# Mutating a nanobody against a bacterial DUF433 protein

The target was a DUF433 domain-containing protein from bacteria. Its site was a mostly helical surface, with exposed leucines and alanines alongside glutamates, plus a stretch near the N-terminus.

Target sequence: MSNTPNSEPLSRLRELVTSDPEIMRGTPVFKGTRIPVDLVADMLAQGATAQEILEGYPPLSEEMISLAPLHTLVLPMQRNPNRPDPRPALP

Starting nanobody: QVQLVESGGGLVQPRGSLRLSCAASGFTSRILMMSWYRQAPGKEREMVSTIFSLLGSTNYSDSVKGRFTISRDNAKNTVYLHMNSLKPEDTAVYYCNALLVGSNPWGQGTQVTVSS

The predicted pose of the binder on its target:
Amino acid sequence: MSNTPNSEPLSRLRELVTSDPEIMRGTPVFKGTRIPVDLVADMLAQGATAQEILEGYPPLSEEMISLAPLHTLVLPMQRNPNRPDPRPALP
Amino acid sequence: QVQLVESGGGLVQPRGSLRLSCAASGFTSRILMMSWYRQAPGKEREMVSTIFSLLGSTNYSDSVKGRFTISRDNAKNTVYLHMNSLKPEDTAVYYCNALLVGSNPWGQGTQVTVSS
Repeated sequence: MSNTPNSEPLSRLRELVTSDPEIMRGTPVFKGTRIPVDLVADMLAQGATAQEILEGYPPLSEEMISLAPLHTLVLPMQRNPNRPDPRPALP
Repeated sequence: QVQLVESGGGLVQPRGSLRLSCAASGFTSRILMMSWYRQAPGKEREMVSTIFSLLGSTNYSDSVKGRFTISRDNAKNTVYLHMNSLKPEDTAVYYCNALLVGSNPWGQGTQVTVSS
């Protein structure tokens, strides 16, 4: 009988990300790190390679890096409730 | 715009083999990962296997590990699921999913039926 590790890519991203007010004022970061999800998504949008990202941020996994753009697509920024996040990735 | 087309499903006897294909087209940003999911009647869709494009790692659910192999043909932008030692429990609609910087499309699905 198989385990169901995750049913959707978004559900998997949610398992890898946390927002804790004591960590960077609640900025969404990858669990176990202080690395913002949006930072990784932005680097990918600008064409960064996985090797370049891992050189700067070694605790990340390929899975974390690959899933980060989903945060920009579907998960709103929670840092400032009075201002929509003007993320550069999507019109 | 981005399209994923699955093929290769069918009826197969237990302990048989099948190869599913998922061809990607119409994308304008790089593909970060491609995955196979499956959904049996009355059950939730579950991940089967993922191949990551950036470094090439692979992942498998416990239920298929050792029996299924995911691979990619970069020249054809096609991902394969090689299924061996098939069991009736593998009966499901298999869906291809891709994650790109700007989108997360799904294919239409292909039926795999493992008979008694």

All structures and outcomes here were computed predictions, and none was measured. Numbering ran sequentially along each chain, not by an antibody scheme. Each variant was compared with the parent sequence, the best binder at that point.

## Valine in place of Leu55, phenylalanine in place of Ser57, leucine in place of Asn97

In the binder's CDR2, the Leu55 backbone and Ser57 both hydrogen-bonded to target Glu62, while Asn97 in CDR3 grazed target Pro9. According to the prediction, these mutations made the binder far worse at holding the target. No reliable pose emerged, and no single mutation could be blamed.

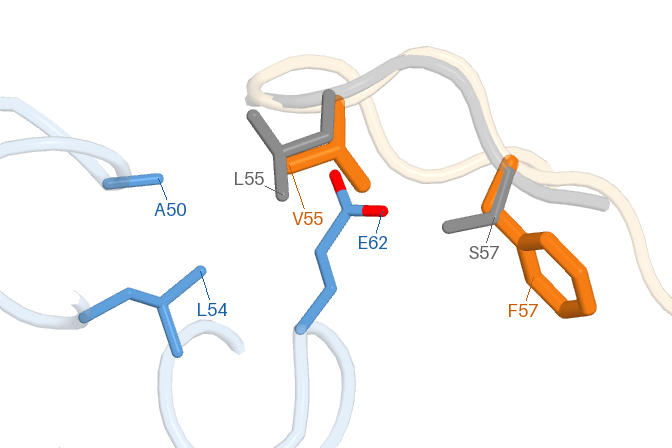
Valine in place of Leu55 and phenylalanine in place of Ser57, overlaid on the parent pose, with old side chains gray, new ones orange and target Ala50, Leu54 and Glu62 blue. These views use one predicted model apiece and draw its polar contacts as dashes; the text goes by what most predictions agree on, which may be fewer bonds.

## Isoleucine in place of Leu55

Besides making its backbone hydrogen bond, Leu55 rested against target Glu62. Predicted binding worsened with isoleucine. Both contacts survived, so they did not explain the loss, though branching next to the backbone may have strained the loop.

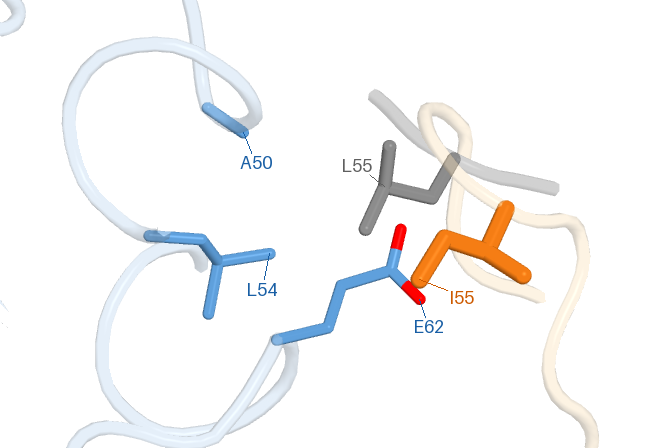
Isoleucine in place of Leu55, with target Ala50, Leu54 and Glu62.

## Aspartate in place of Gly102

Gly102 in CDR3 only brushed target Leu73. Modelled engagement of the target intensified, and this variant became the parent sequence. Asp102 made the same faint contact, leaving the gain unexplained.

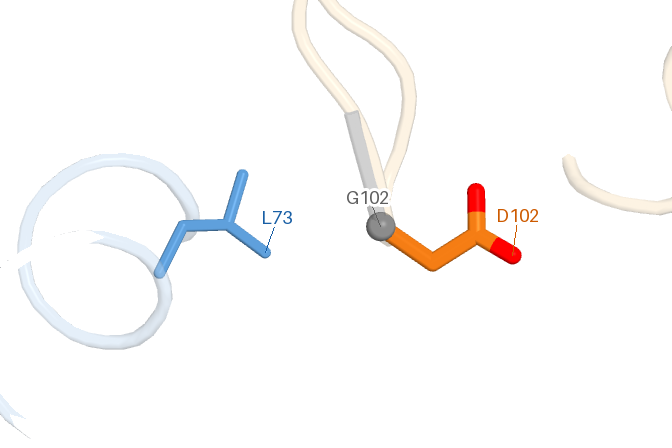
Aspartate in place of Gly102, with target Leu73.

## Alanine in place of Val101

Val101 in CDR3 lay against target Ala45. The computed interface after this mutation was plausibly much less stable. Ala101 merely skimmed target Pro69, and binder Arg30 lost its packing with target Gly47, although binder Leu55 reached target Gln51. In this pose, alanine was probably too short to fill the space.

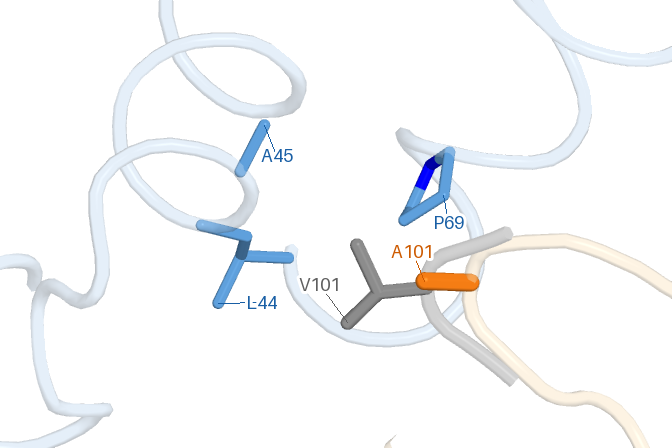
Alanine in place of Val101, with target Leu44, Ala45 and Pro69.

## Aspartate in place of Ser29, tyrosine in place of Phe52, histidine in place of Asn59

Ser29 in CDR1 had no lasting contact. In CDR2, Phe52 covered target Glu62, Glu63 and Ser66, and Asn59 grazed Glu63. The prediction had this variant holding the target better, and all three mutations were carried forward.

The pose shifted: Tyr52 added target Leu67, His59 met target Ser7, and Asp29 stayed unengaged. In the binder framework, Met47 settled against target Ser7 and Glu8, while Tyr37 traded its contacts with target Ser7 and Pro9 for a hydrogen bond to Glu8. This seating may have fitted better, but the variant could not apportion the credit.

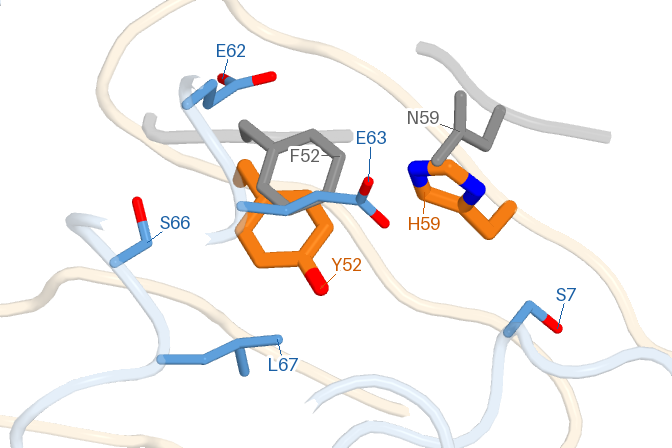
Tyrosine in place of Phe52 and histidine in place of Asn59, with target Ser7, Glu62, Glu63, Ser66 and Leu67.

## Asparagine in place of Ser57

Ser57 hydrogen-bonded to target Glu62. The computed verdict on asparagine was that binding worsened. Asn57 kept the bond, but a backbone bond to Glu62 moved from binder Gly56 to binder Leu54, suggesting that the larger side chain disturbed the loop.

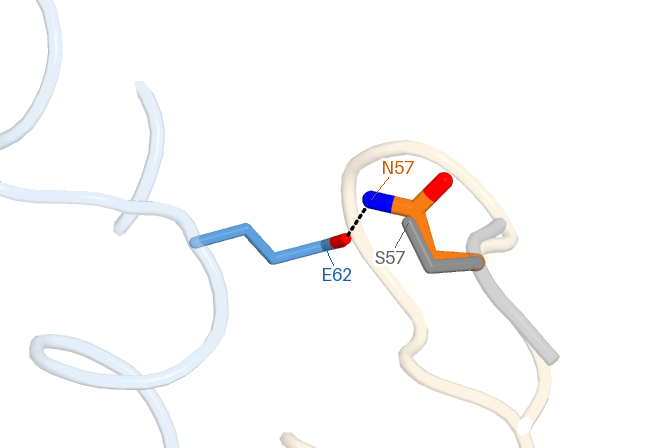
Asparagine in place of Ser57, with target Glu62.

## Isoleucine in place of Leu55, histidine in place of Ser57, asparagine in place of Leu99

Leu55 and Ser57 held target Glu62, while Leu99 in CDR3 leaned on target Leu67 and Leu70. Predicted engagement waned sharply, leaving no dependable pose. Polar asparagine probably suited the leucine patch poorly, but it was not isolated, and Ile55 had already been unfavorable alone.

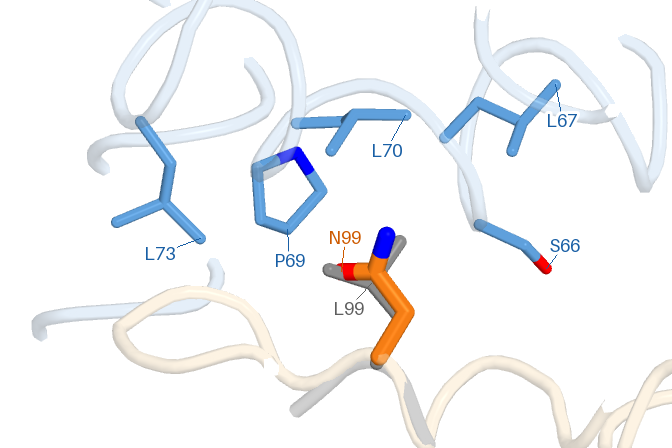
Asparagine in place of Leu99, overlaid on the parent pose, with target Ser66, Leu67, Pro69, Leu70 and Leu73.

## Isoleucine in place of Leu54, tyrosine in place of Ser57

Binder Leu54 in CDR2 nestled among target Ala50, Gln51, Leu54 and Glu62, and binder Ser57 bonded to that glutamate. The modelled interface was plausibly far less stable afterward. The binder could not be placed with confidence; either the altered branching or the bulky ring might have spoiled a close fit.

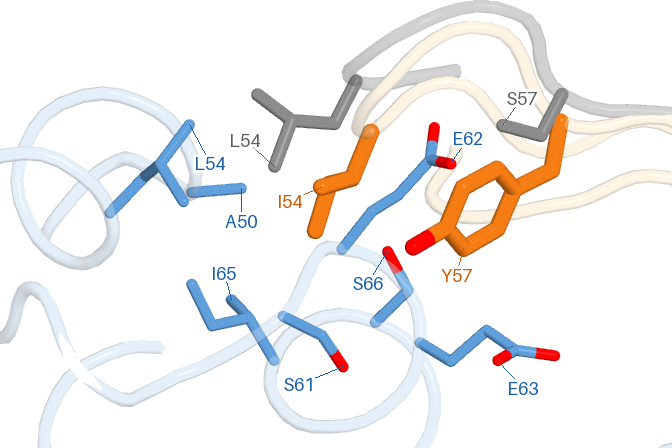
Isoleucine in place of binder Leu54 and tyrosine in place of Ser57, overlaid on the parent pose, with target residues including Ala50, Leu54 and Glu62.

## Phenylalanine in place of Tyr52

Tyr52 spanned target Glu62, Glu63, Ser66 and Leu67. Removing its hydroxyl was predicted to make the binder much worse at holding the target. Phe52 missed Leu67, and the hydrogen bonds from binder Tyr37 to target Glu8 and binder Gly56 to target Glu62 disappeared. Several earlier contacts returned, suggesting that the hydroxyl had supported the shifted pose.

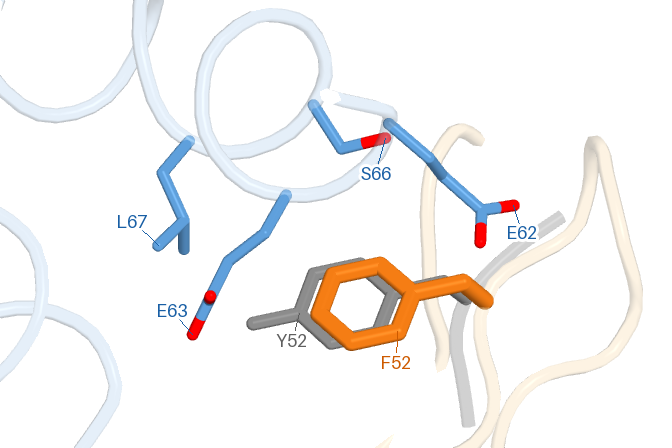
Phenylalanine in place of Tyr52, with target Glu62, Glu63, Ser66 and Leu67.

## Leucine in place of Met33, alanine in place of Val101

Met33 in CDR1 now touched target Pro9, and Val101 touched target Leu44. Predicted binding improved, and both mutations entered the parent sequence.

Leu33 lightly brushed target Pro9, Ser66 and Leu67, while Ala101 fitted against target Leu44 and Ala45. Binder Leu32 gained target Leu44, and binder Leu99 released target Leu67. Alanine had been costly before, so the shifted pose or the accompanying Leu33 may have let it approach more closely.

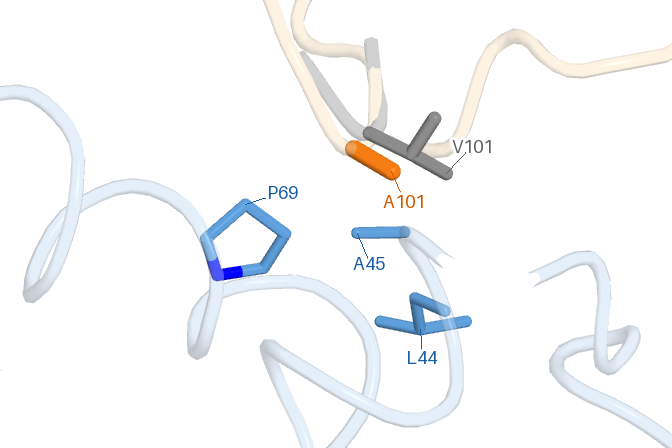
Alanine in place of Val101, with target Leu44, Ala45 and Pro69.

## Arginine in place of Ser35, glycine in place of Ser103

Ser35 in CDR1 and Ser103 in CDR3 scarcely reached target Pro9 and Leu73, respectively. Computed engagement waned greatly. The binder adopted a different pose, with Arg35 salt-bridged to target Glu52 and the Gly103 backbone hydrogen-bonded to target Gln46. These links apparently did not repay the loss of the earlier fit.

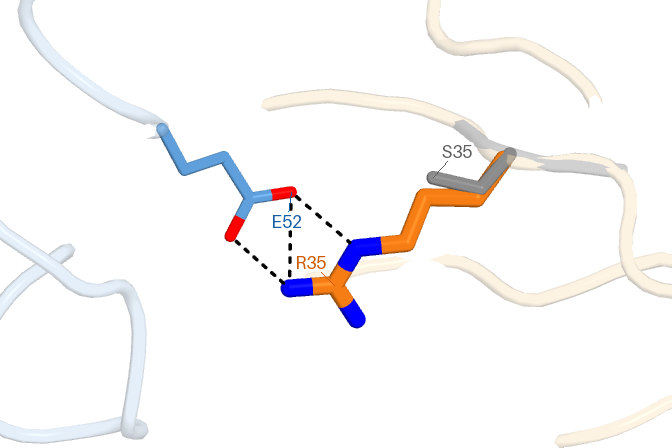
Arginine in place of Ser35, with target Glu52 and the parent overlaid on the new pose.

## Lysine in place of Leu55

Leu55 still packed against target Glu62 and bonded to it through the backbone. The predicted interface with lysine was plausibly about as stable as before, and the parent sequence was retained. Lys55 kept both contacts, binder Arg30 gained target Gly47, and binder Gly56 lost its bond to Glu62. No salt bridge appeared, so lysine's aliphatic stem probably just stood in for leucine.

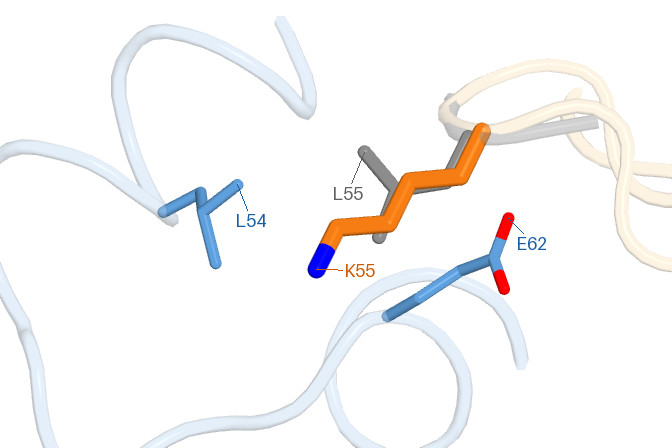
Lysine in place of Leu55, with target Leu54 and Glu62.

## Alanine in place of Leu32, leucine in place of Ser35, phenylalanine in place of Leu100

Leu32 in CDR1 sat among target Leu44, Ser66 and Pro69. Ser35 grazed target Pro9, and Leu100 in CDR3 skimmed target Pro69 and Leu73. According to the prediction, the variant held the target far less well.

Ala32 retained only Ser66, Leu35 pressed on Pro9, and Phe100 remained peripheral. Binder Leu33 and Trp106 gained packing with target Ser66 and Pro88, respectively. Lost hydrophobic contact at position 32 was a possible cause, though not isolated here.

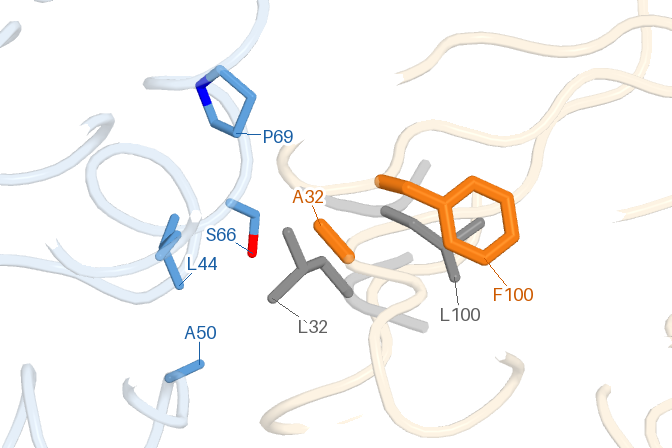
Alanine in place of Leu32 and phenylalanine in place of Leu100, with target Leu44, Ala50, Ser66 and Pro69.

## Isoleucine in place of Leu33, methionine in place of Tyr52, tyrosine in place of Leu55

Leu33 faintly contacted target Pro9, Ser66 and Leu67, Tyr52 lay along the target helix from Glu62 to Leu67, and Leu55 held Glu62. Modelled binding worsened greatly. In a different pose, Ile33 grazed target Ser66, Met52 met target Pro9 and Leu70, and Tyr55 covered target Ser7 through Pro9. Losing Tyr52 may have helped unseat CDR2.

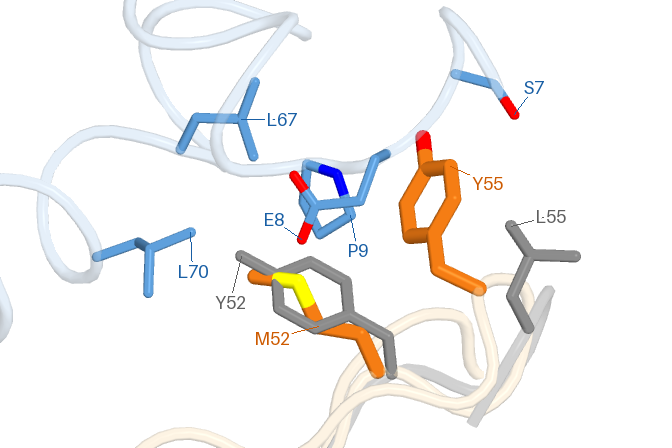
Tyrosine in place of Leu55 and methionine in place of Tyr52, with target Ser7, Glu8, Pro9, Leu67 and Leu70 and the parent overlaid on the new pose.

## Alanine in place of Leu32

Leu32, which bridged target Leu44, Ser66 and Pro69, was now mutated alone. Predicted engagement fell steeply, and no trustworthy pose remained. A methyl group presumably could not fill this largely hydrophobic spot.

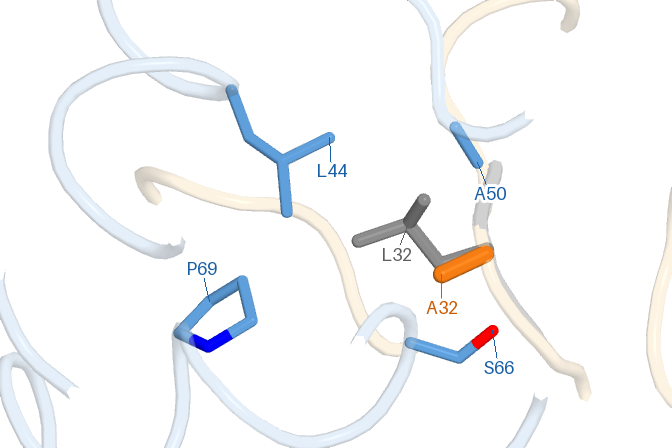
Alanine in place of Leu32, overlaid on the parent pose, with target Leu44, Ala50, Ser66 and Pro69.

## Isoleucine in place of Leu32

This mutation changed the branching of the side chain lying between target Leu44, Ser66 and Pro69. The computed interface was plausibly far less stable, and its pose was uncertain. Because isoleucine matches leucine in size, shape seemed to matter as well as bulk.

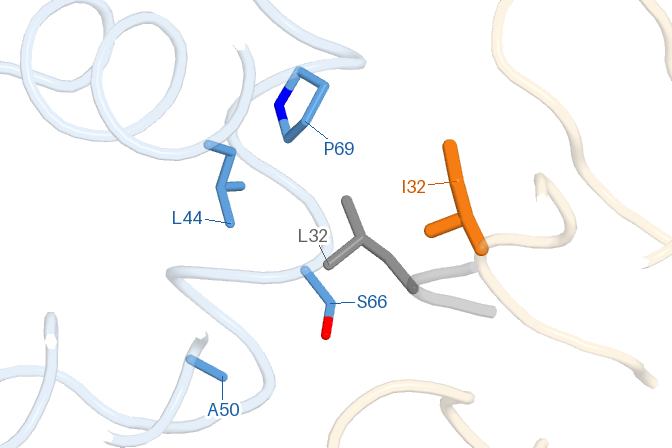
Isoleucine in place of Leu32, with target Leu44, Ala50, Ser66 and Pro69.

## The resulting design and what the predictions favored

The best design carried Asp29, Leu33, Tyr52, His59, Ala101 and Asp102. It was predicted to bind far better than the starting nanobody, with a confidently modelled interface.

Final sequence: QVQLVESGGGLVQPRGSLRLSCAASGFTDRILLMSWYRQAPGKEREMVSTIYSLLGSTHYSDSVKGRFTISRDNAKNTVYLHMNSLKPEDTAVYYCNALLADSNPWGQGTQVTVSS

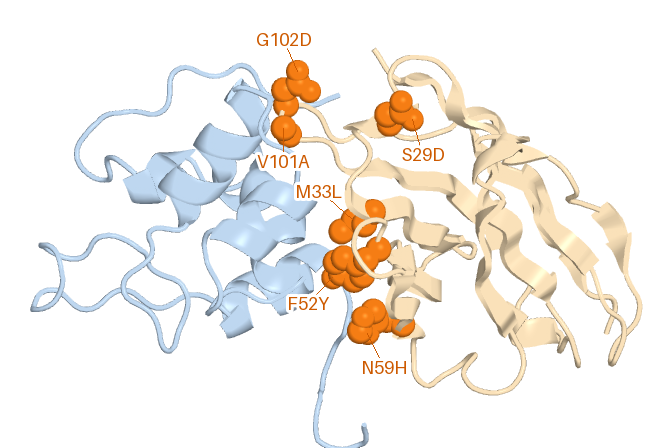
The final complex, with the target pale blue, the binder pale orange and mutated side chains as orange spheres.

The predictions favored leucine at binder position 32, against target Leu44, Ser66 and Pro69, and tyrosine at 52, reaching target Leu67. Around target Glu62, they favored a CDR2 with Leu54 for packing, leucine or lysine at 55, backbone hydrogen bonds, and a small polar serine at 57. Binder Tyr37, Met47 and His59 held target Ser7 and Glu8, while binder Leu99 covered target Leu70. Alanine at 101, facing target Leu44 and Ala45, was favored only in the later background with Leu33.

The predictions disfavored shrinking or reshaping binder Leu32, removing the Tyr52 hydroxyl, branching next to the backbone at 55, and enlarging Ser57. Variants that gained new contacts by abandoning the established pose were also expected to bind much more weakly.